Editing an antibody Fv against Sm D2

The target was the small nuclear ribonucleoprotein Sm D2 from Lotharella: MDDNNSKFGSGPFILLKKSLTASAKIYVLTNDHHKFTGYLRSFDKHCNLIIENVTEIWHEKKKNNKKIITKEKYSPIIFLRGDTIIIVSKFHAN

The starting binder was this pair of heavy and light variable domains: VH: DVHLQESGPGLVKPSQSLSLTCYVTGYSIKSVLFVTWIRQFPGNKLEWMGYILLGGDTAYNPSLKNRISITRDTSKNQFFLKLNSVTAEDTASYYCAAPSAEDILLLKYWGQGTTLTVSS VL: QIVLTQSPAIMSASPGEKVTLTCSASSTVSSSGLYWYQQKPGSSPKLWIYSTSNLESGVPARFSGSGSGTSYSLTISSLEAEDGASYFCHQLYYSLSTFGGGTKLEIK

Structure prediction before any mutation:
């Protein structure tokens, strides 16, 4: 039962462990430049994440007109693969 | 280890609803983060149906979204599948499955499956 | 959504032969999240290979997995009669799980 806690009590997983224990909202940036904010519900040694109540934000650029359009999508559950993640941090409003 | 077992009625008439139960037991039950339902058609094709997290949030295969409901009773470690308006095309073996704590995206634990036939 | 294609649906081979089963994805998938399952008649699928190339405990060393991007394979270096089964590739992308159609391997 305690494998996740014992395996992730040190190093880069400290943030994930604290966020899971506190049911805290996190921010995740993926390598396709999508940004996810939501509540961490689980993670593993591969940094795979299960996140709930997720807002996904990204930007699209229409051809050479340089107009940037911000897109937003809500998902109740998102599974993120660890190898796609660039940054994980605590979510800070404002 | 986690153990899963499905239970259901075996036979359902067209246009009715099928209802199945997944029983979850084992020492690592608290580390089971979601339960998923998968069905296997007579031609061997596997189809993911949906997930439910322990907190109750669900995600469904879009092809089933208007007919499917997955729920749970955490006090009994039971997970439920309901599929409405069934047809003969819903005849299949139904499995529940769960990930391990080692790779939360891997469906490591599977029940034995229960066959459900839709026939008039 | 990502589609996993396994062809052919049925393959026959004799004991001692080298057999390679393929899994093609409609778009790039993470090799860490590409899995293989073995299923014998009357039984549920069993995890066989995880993260493209790692053998699950109890899987004979004659099995191997490889691949990246959109192309993955499971190889049996010298087929044995007990290897007759259906083999499925599987991936999870965001909240959508996808299985390949499977290849039934028949022993001649």

The site lay mostly on the target's strands, with a hydrophobic patch of Ile50, Ile77 and Phe79 bordered by charged residues such as Asp44, Glu52 and Arg81. Binder residues are labelled heavy or light, unlabelled residues are the target's, and numbering is sequential along each chain. All structures and binding changes were computed, not measured in the lab.

The first mutant, heavy p.Tyr27Phe/p.Ile104Arg/p.Leu105Ile with light p.Tyr35Leu, was expected to reduce affinity sharply. Heavy Ile104 had nestled against Ser42, Phe43, Asp44 and the stretch from Asn48 to Ile50, while heavy Leu105 lay on Asn48, Phe79 and Arg81. A long, charged arginine probably suited that niche poorly, but the mutant could not be placed reliably on the target.

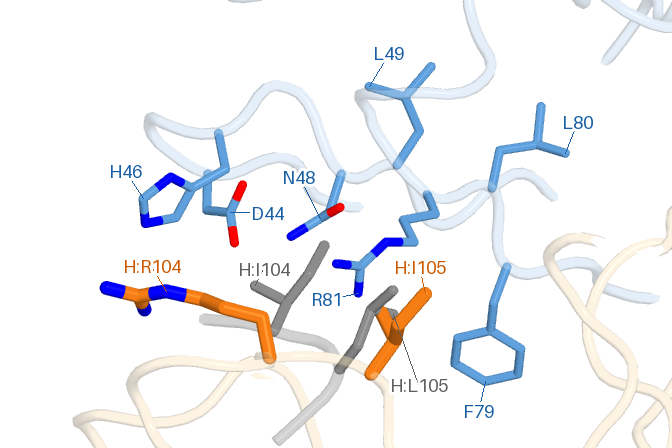
Heavy p.Ile104Arg/p.Leu105Ile near Asp44, Asn48 and Phe79, with old side chains gray, new ones orange and target residues blue. These views use one predicted model apiece and draw its polar contacts as dashes; the discussion ignores those that don't recur across predictions.

Predicted binding was also much weaker with heavy p.Ser31Ala/p.Phe34Asn/p.Thr58Ser and light p.Ser95Leu. Of these residues, only heavy Phe34 had made substantial contact, covering Ile50 and Phe79. No dependable complex emerged, though a polar asparagine facing that hydrophobic pair was a plausible cause.

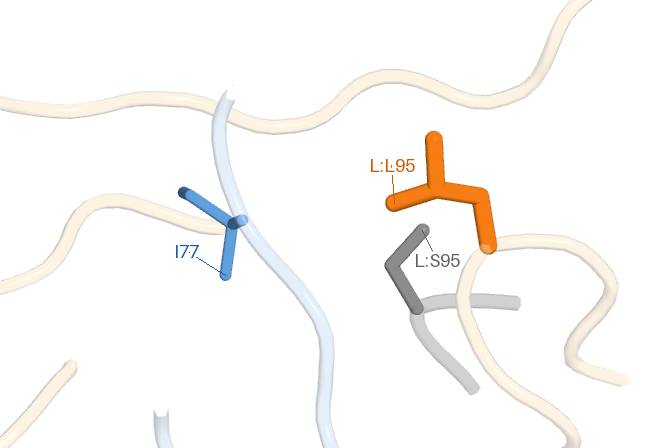
Light p.Ser95Leu beside Ile77.

Heavy p.Leu33His/p.Glu102Asp was predicted to be helpful. Heavy His33 kept the leucine's packing against Ser42 and added a hydrogen bond, which a hydrocarbon side chain cannot offer. The shorter heavy Asp102 gave up a salt bridge to Lys45, while heavy Asp103 gained a hydrogen bond to Asn48. The new bonds may have outweighed the lost ion pair, and this mutant became the parent sequence.

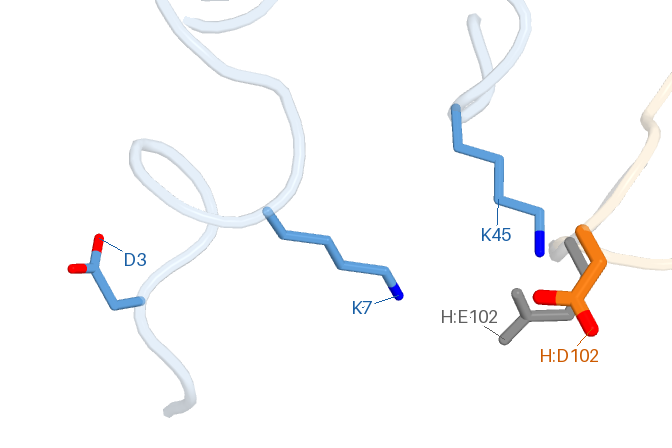
Heavy p.Glu102Asp with Asp3, Lys7 and Lys45.

Combining heavy p.Tyr51Arg with light p.Tyr94Phe made predicted binding far weaker. Heavy Tyr51 had rested on Phe79, and light Tyr94 on Phe36, Glu56 and Ile78. Exchanging a ring for a charge beside Phe79 seemed more disruptive than removing a hydroxyl, but there was no trustworthy structure to check this against.

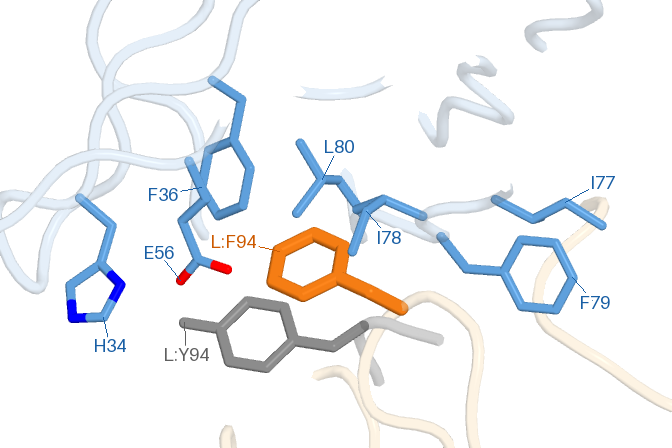
Light p.Tyr94Phe among Phe36, Glu56 and Ile78.

Heavy p.His33Leu/p.Asp103Lys with light p.Gly33Asp/p.Tyr93Asn was predicted to be very harmful. In the parent sequence, heavy His33 bonded to Ser42, light Tyr93 touched Leu80, and heavy Asp103 held both Asn48 and, through a salt bridge, Arg81. A lysine there might have repelled Arg81, although the mutant's binding mode remained uncertain.

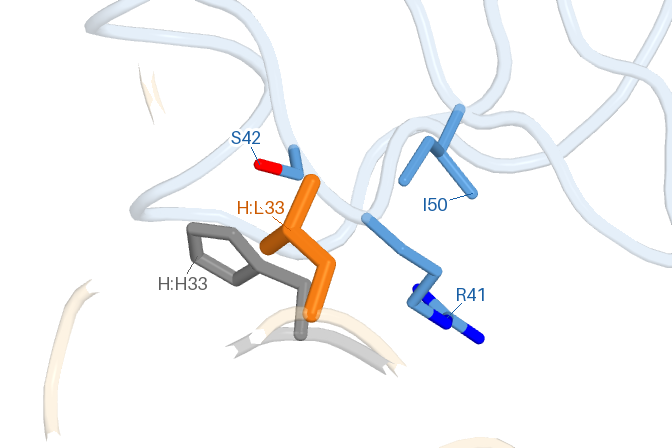
Heavy p.His33Leu near Arg41, Ser42 and Ile50.

A large drop in affinity was expected from heavy p.Tyr51Phe/p.Asp102Pro. Phenylalanine retained the ring that had met Phe79, and heavy Asp102 had only grazed Asp44, Lys45 and His46, so the old contacts explained little. Proline may have distorted the loop carrying heavy Ile104, but no firm model was obtained.

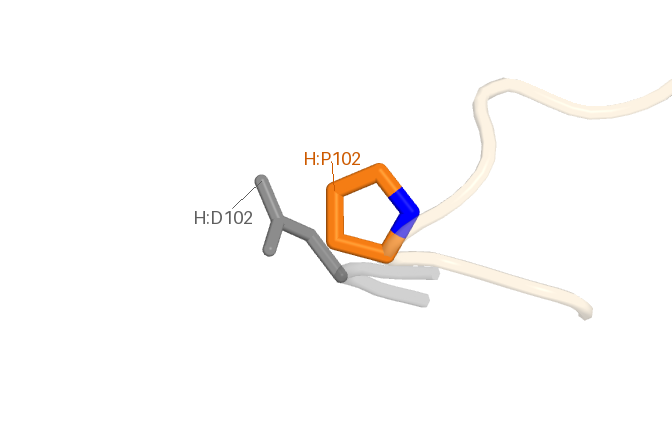
Heavy p.Asp102Pro, with no target residue near enough to draw.

Predicted binding was weaker for heavy p.Asp57Arg with light p.Tyr35Leu/p.Tyr93Trp/p.Tyr94Ser. Heavy Arg57 replaced a like-charge pairing with a salt bridge to Glu52, but came close to the positive Arg41. Light Trp93 lay on Ile77 and Phe79, whereas light Ser94 lost the tyrosine's packing and its backbone hydrogen bond to Phe79. Heavy His33 and heavy Ile104 also stopped packing against Ser42, and these losses apparently exceeded the gains.

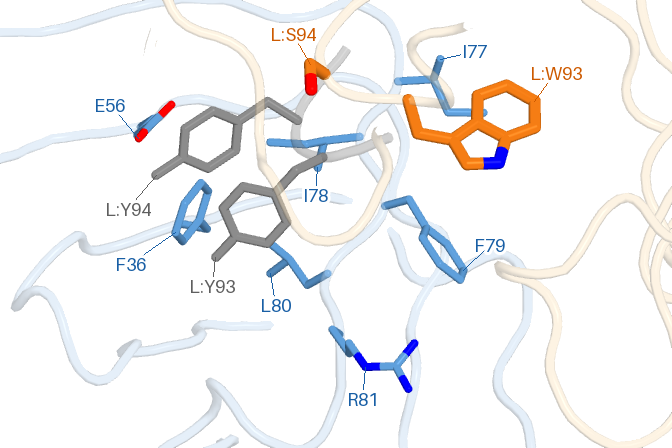
Light p.Tyr93Trp/p.Tyr94Ser with Phe36, Glu56, Ile77 and Phe79.

The mutant carrying heavy p.His33Gln/p.Ile104Asn and light p.Ser30Tyr/p.Tyr94Gln was expected to reduce affinity greatly. Polar amides replaced three side chains that had packed against the target, and no convincing arrangement was found. Losing the hydrophobic fit of heavy Ile104 against Phe43 and Ile50 may have contributed.

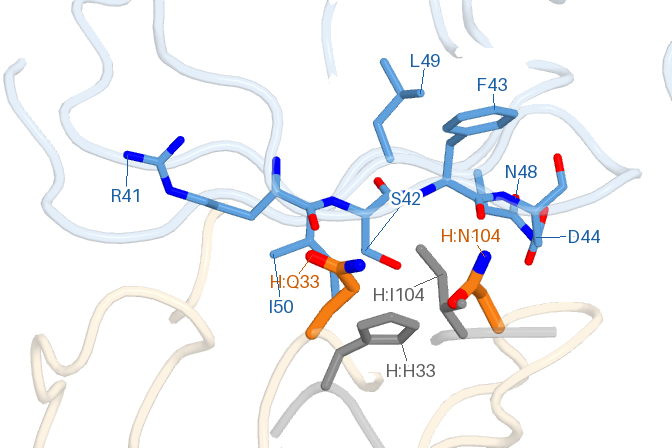
Heavy p.His33Gln/p.Ile104Asn near Ser42, Phe43 and Ile50.

Heavy p.Asp103Thr/p.Ile104Lys was likewise predicted to be very harmful. It removed the acidic partner of Arg81 and put a charge in the isoleucine's niche. The new contacts could not be established, but stripping water from a lysine to fit there would probably have been costly.

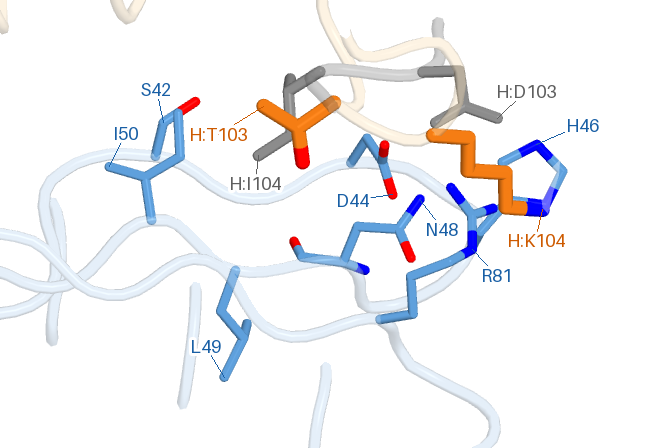
Heavy p.Asp103Thr/p.Ile104Lys with Asp44, Asn48, Ile50 and Arg81.

With heavy p.Tyr51Arg and light p.Tyr50Trp, predicted binding was much weaker. Heavy Arg51 only skimmed Ile77 and Phe79, and light Trp50, in the framework, merely brushed Arg81. Packing against Glu52 and Phe36 was lost elsewhere. Arginine appeared to be a poor substitute for a ring against Phe79, though it was never tested alone.

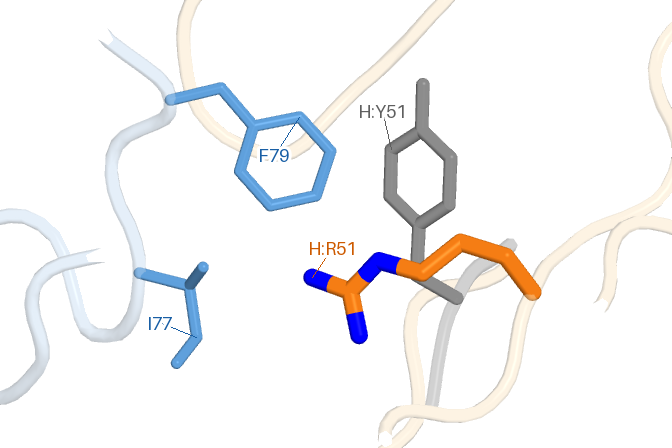
Heavy p.Tyr51Arg beside Ile77 and Phe79.

Heavy p.Asp102Phe with light p.Ser95Asp was expected to reduce affinity severely. Both original residues had made only glancing contact, and the mutant gave no reliable complex, leaving the result largely unexplained. A carboxylate near Ile77 and Ile78 was one possible liability.

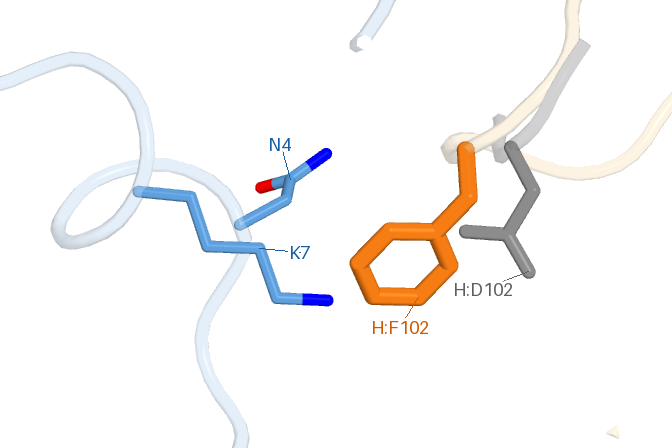
Heavy p.Asp102Phe with Asn4 and Lys7.

Heavy p.Val35Leu/p.Asp57Ser with light p.Tyr94Arg/p.Ser95Ala was expected to enhance affinity. Heavy Ser57 hydrogen-bonded to Glu52, where the aspartate had set one acid against another. Light Arg94 kept the Phe36 packing and the backbone bond to Phe79, and added salt bridges to Asp32 and Glu56 and a hydrogen bond to His34. Heavy Leu35 and light Ala95 made little or no contact, so better charge matching seemed the likeliest explanation. All four edits entered the parent sequence.

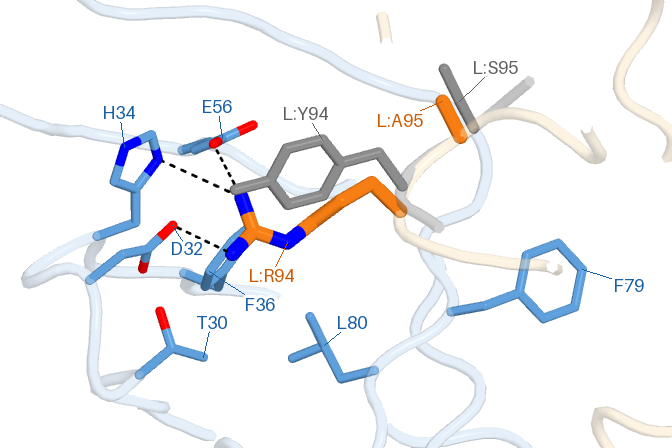
Light p.Tyr94Arg/p.Ser95Ala near Asp32, His34, Phe36 and Glu56.

Predicted binding became far weaker with heavy p.Thr58Ser/p.Ile104Val. Heavy Val104 held on to Asp44 and Ile50 but no longer packed against Ser42, Phe43 or Asn48, and heavy Phe34 came away from Ile50. Since heavy Thr58 had hardly touched the target, the result suggested that the niche was sensitive to losing even one carbon.

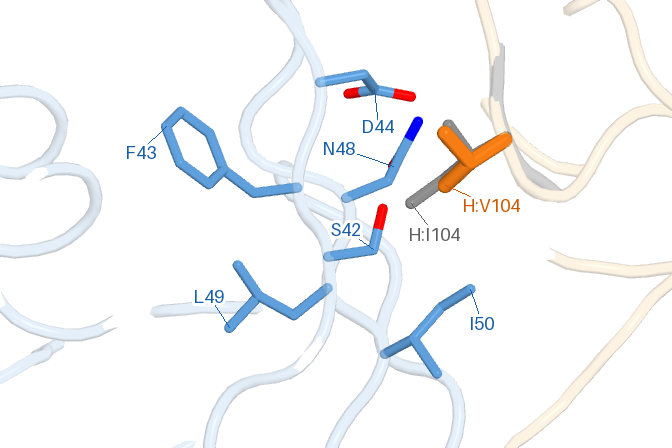
Heavy p.Ile104Val among Ser42, Phe43, Asp44 and Ile50.

Heavy p.Asp102Asn/p.Asp103Glu together with light p.Ser32Tyr/p.Leu92Pro was predicted to be highly harmful. Light Ser32 had hydrogen-bonded to Arg81 and Asp83, light Leu92 had leaned on Phe79, and heavy Asp103 had linked Asn48 and Arg81. Extra bulk around Arg81 or a proline-constrained loop could have upset these contacts, but the mutant's placement was too uncertain to tell.

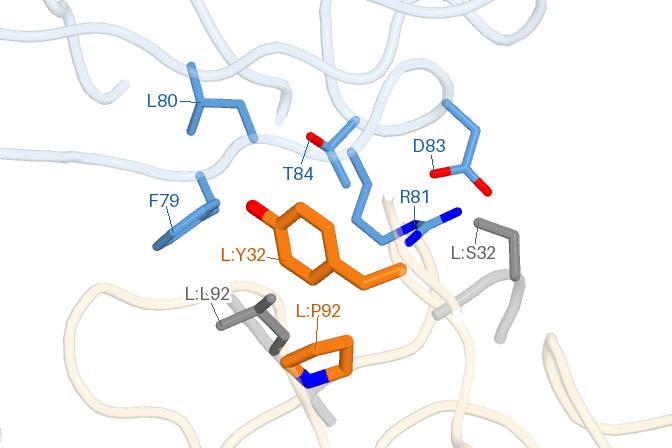
Light p.Ser32Tyr/p.Leu92Pro near Phe79, Arg81 and Asp83.

Much lower affinity was also expected for heavy p.His33Met/p.Leu53Thr with light p.Gly33Leu/p.Tyr93Met. The edits removed the histidine bonded to Ser42, shortened the side chain covering Ile50 and Ile77, and added bulk beside Arg81. Any of these might have mattered, and no credible structure distinguished them.

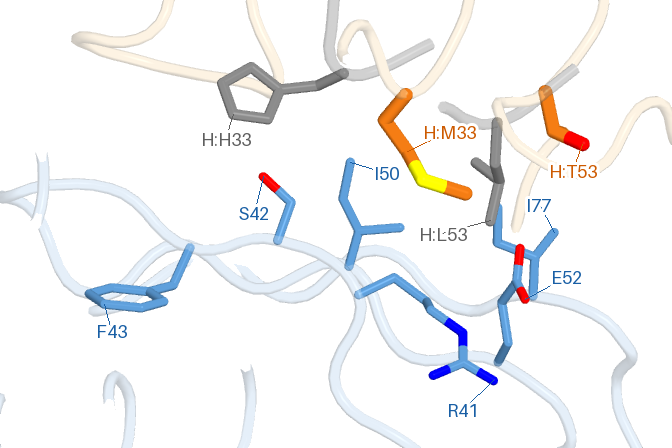
Heavy p.His33Met/p.Leu53Thr with Ser42, Ile50 and Ile77.

Heavy p.Ile104Leu/p.Leu105Ile gave far weaker predicted binding. The swap preserved size and hydrophobicity, yet the Fv no longer settled into a clear position. The surface from Phe43 and Ile50 across to Phe79 therefore seemed to discriminate by where these side chains branched.

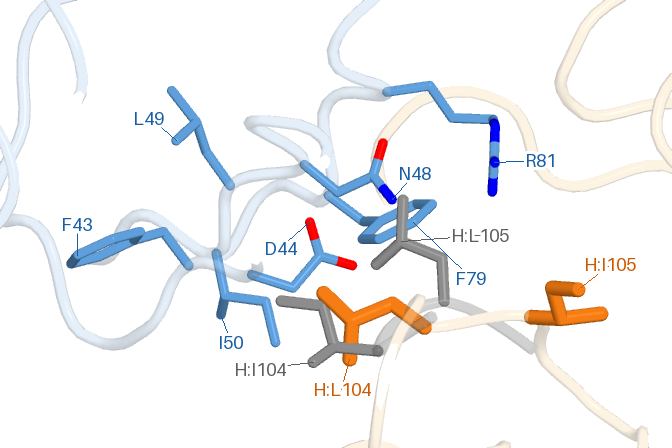
Heavy p.Ile104Leu/p.Leu105Ile near Phe43, Asn48, Ile50 and Phe79.

Heavy p.Phe34Tyr/p.Tyr51Phe/p.Asp103Met with light p.Gly33Lys was predicted to be harmless but no real help, and was not kept. Both new rings still met Phe79, which cast suspicion on the proline in the earlier heavy p.Tyr51Phe/p.Asp102Pro mutant. Heavy Met103 gave up the bonds to Asn48 and Arg81, but lay against His46 and removed a negative charge near Asp44. Light Lys33 paired with Asp83 while approaching the like-charged Arg81. Gains and losses apparently cancelled.

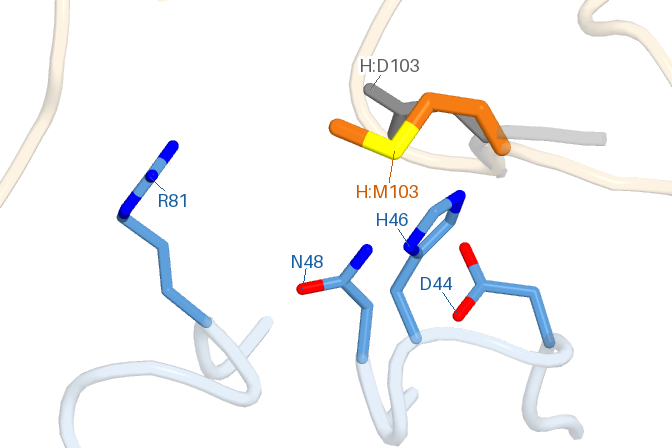
Heavy p.Asp103Met among Asp44, His46, Asn48 and Arg81.

For heavy p.Phe34Ile/p.Thr58Leu with light p.Ser30Arg/p.Tyr35Gln, predicted binding was stronger, and the edits were kept. Light Arg30 exchanged the serine's contacts with Arg81 and Asp83 for a hydrogen bond to Thr30 and a salt bridge to Asp32. Heavy Ile34 still covered Ile50 and Phe79, so a ring seemed unnecessary there. Heavy Leu58 only grazed Ile77, and light Gln35 lost the tyrosine's hydrogen bond to Arg81. The new salt bridge was a plausible contributor, though no mutant isolated it.

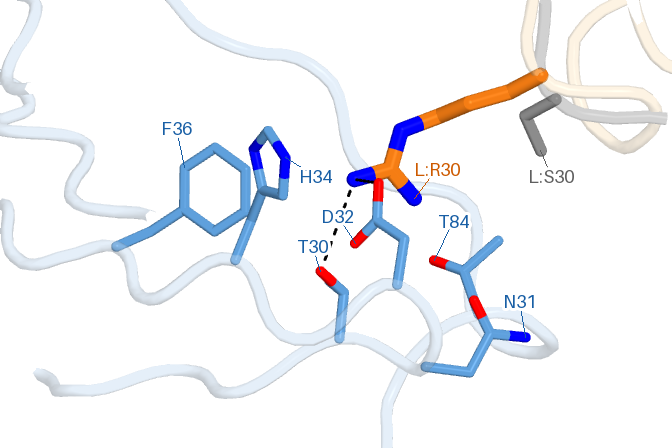
Light p.Ser30Arg near Thr30, Asp32 and His34.

That mutant was the best design overall, with much stronger predicted binding than the start and a confidently modelled interface: VH: DVHLQESGPGLVKPSQSLSLTCYVTGYSIKSVHILTWIRQFPGNKLEWMGYILLGGSLAYNPSLKNRISITRDTSKNQFFLKLNSVTAEDTASYYCAAPSADDILLLKYWGQGTTLTVSS VL: QIVLTQSPAIMSASPGEKVTLTCSASSTVRSSGLQWYQQKPGSSPKLWIYSTSNLESGVPARFSGSGSGTSYSLTISSLEAEDGASYFCHQLYRALSTFGGGTKLEIK

It carried heavy p.Leu33His/p.Phe34Ile/p.Val35Leu/p.Asp57Ser/p.Thr58Leu/p.Glu102Asp and light p.Ser30Arg/p.Tyr35Gln/p.Tyr94Arg/p.Ser95Ala.

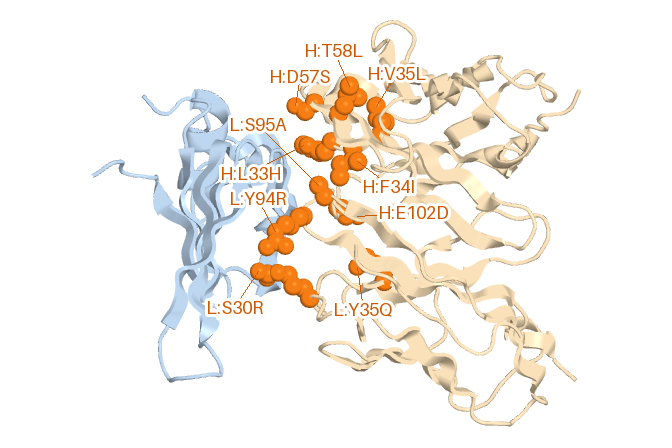
The whole final complex, with the target pale blue, the binder pale orange and side chains that differ from the start as orange spheres.

The predictions favored a closely fitted hydrophobic cover over Ile50, Ile77 and Phe79. Heavy Ile104 and heavy Leu105 appeared to need their exact shapes, supported by a sizeable hydrophobic residue at heavy 34, an aromatic ring at heavy 51, and leucines at heavy 53 and light 92. Around the rim, they favored matched polar partners: histidine at heavy 33 for Ser42, a small neutral hydrogen-bonding residue at heavy 57 for Glu52, and arginines at light 30 and light 94, which ended up paired with Asp32 and Glu56 respectively. Aspartate at heavy 103 suited Asn48 and Arg81, although methionine was tolerated in one combination.

Because edits always came in groups, these preferences remained inferences. The predictions argued most consistently against replacing heavy Ile104, even with valine or leucine, and also against charged or small polar residues at heavy 34 and heavy 51 facing Phe79, and proline in the contacting loops.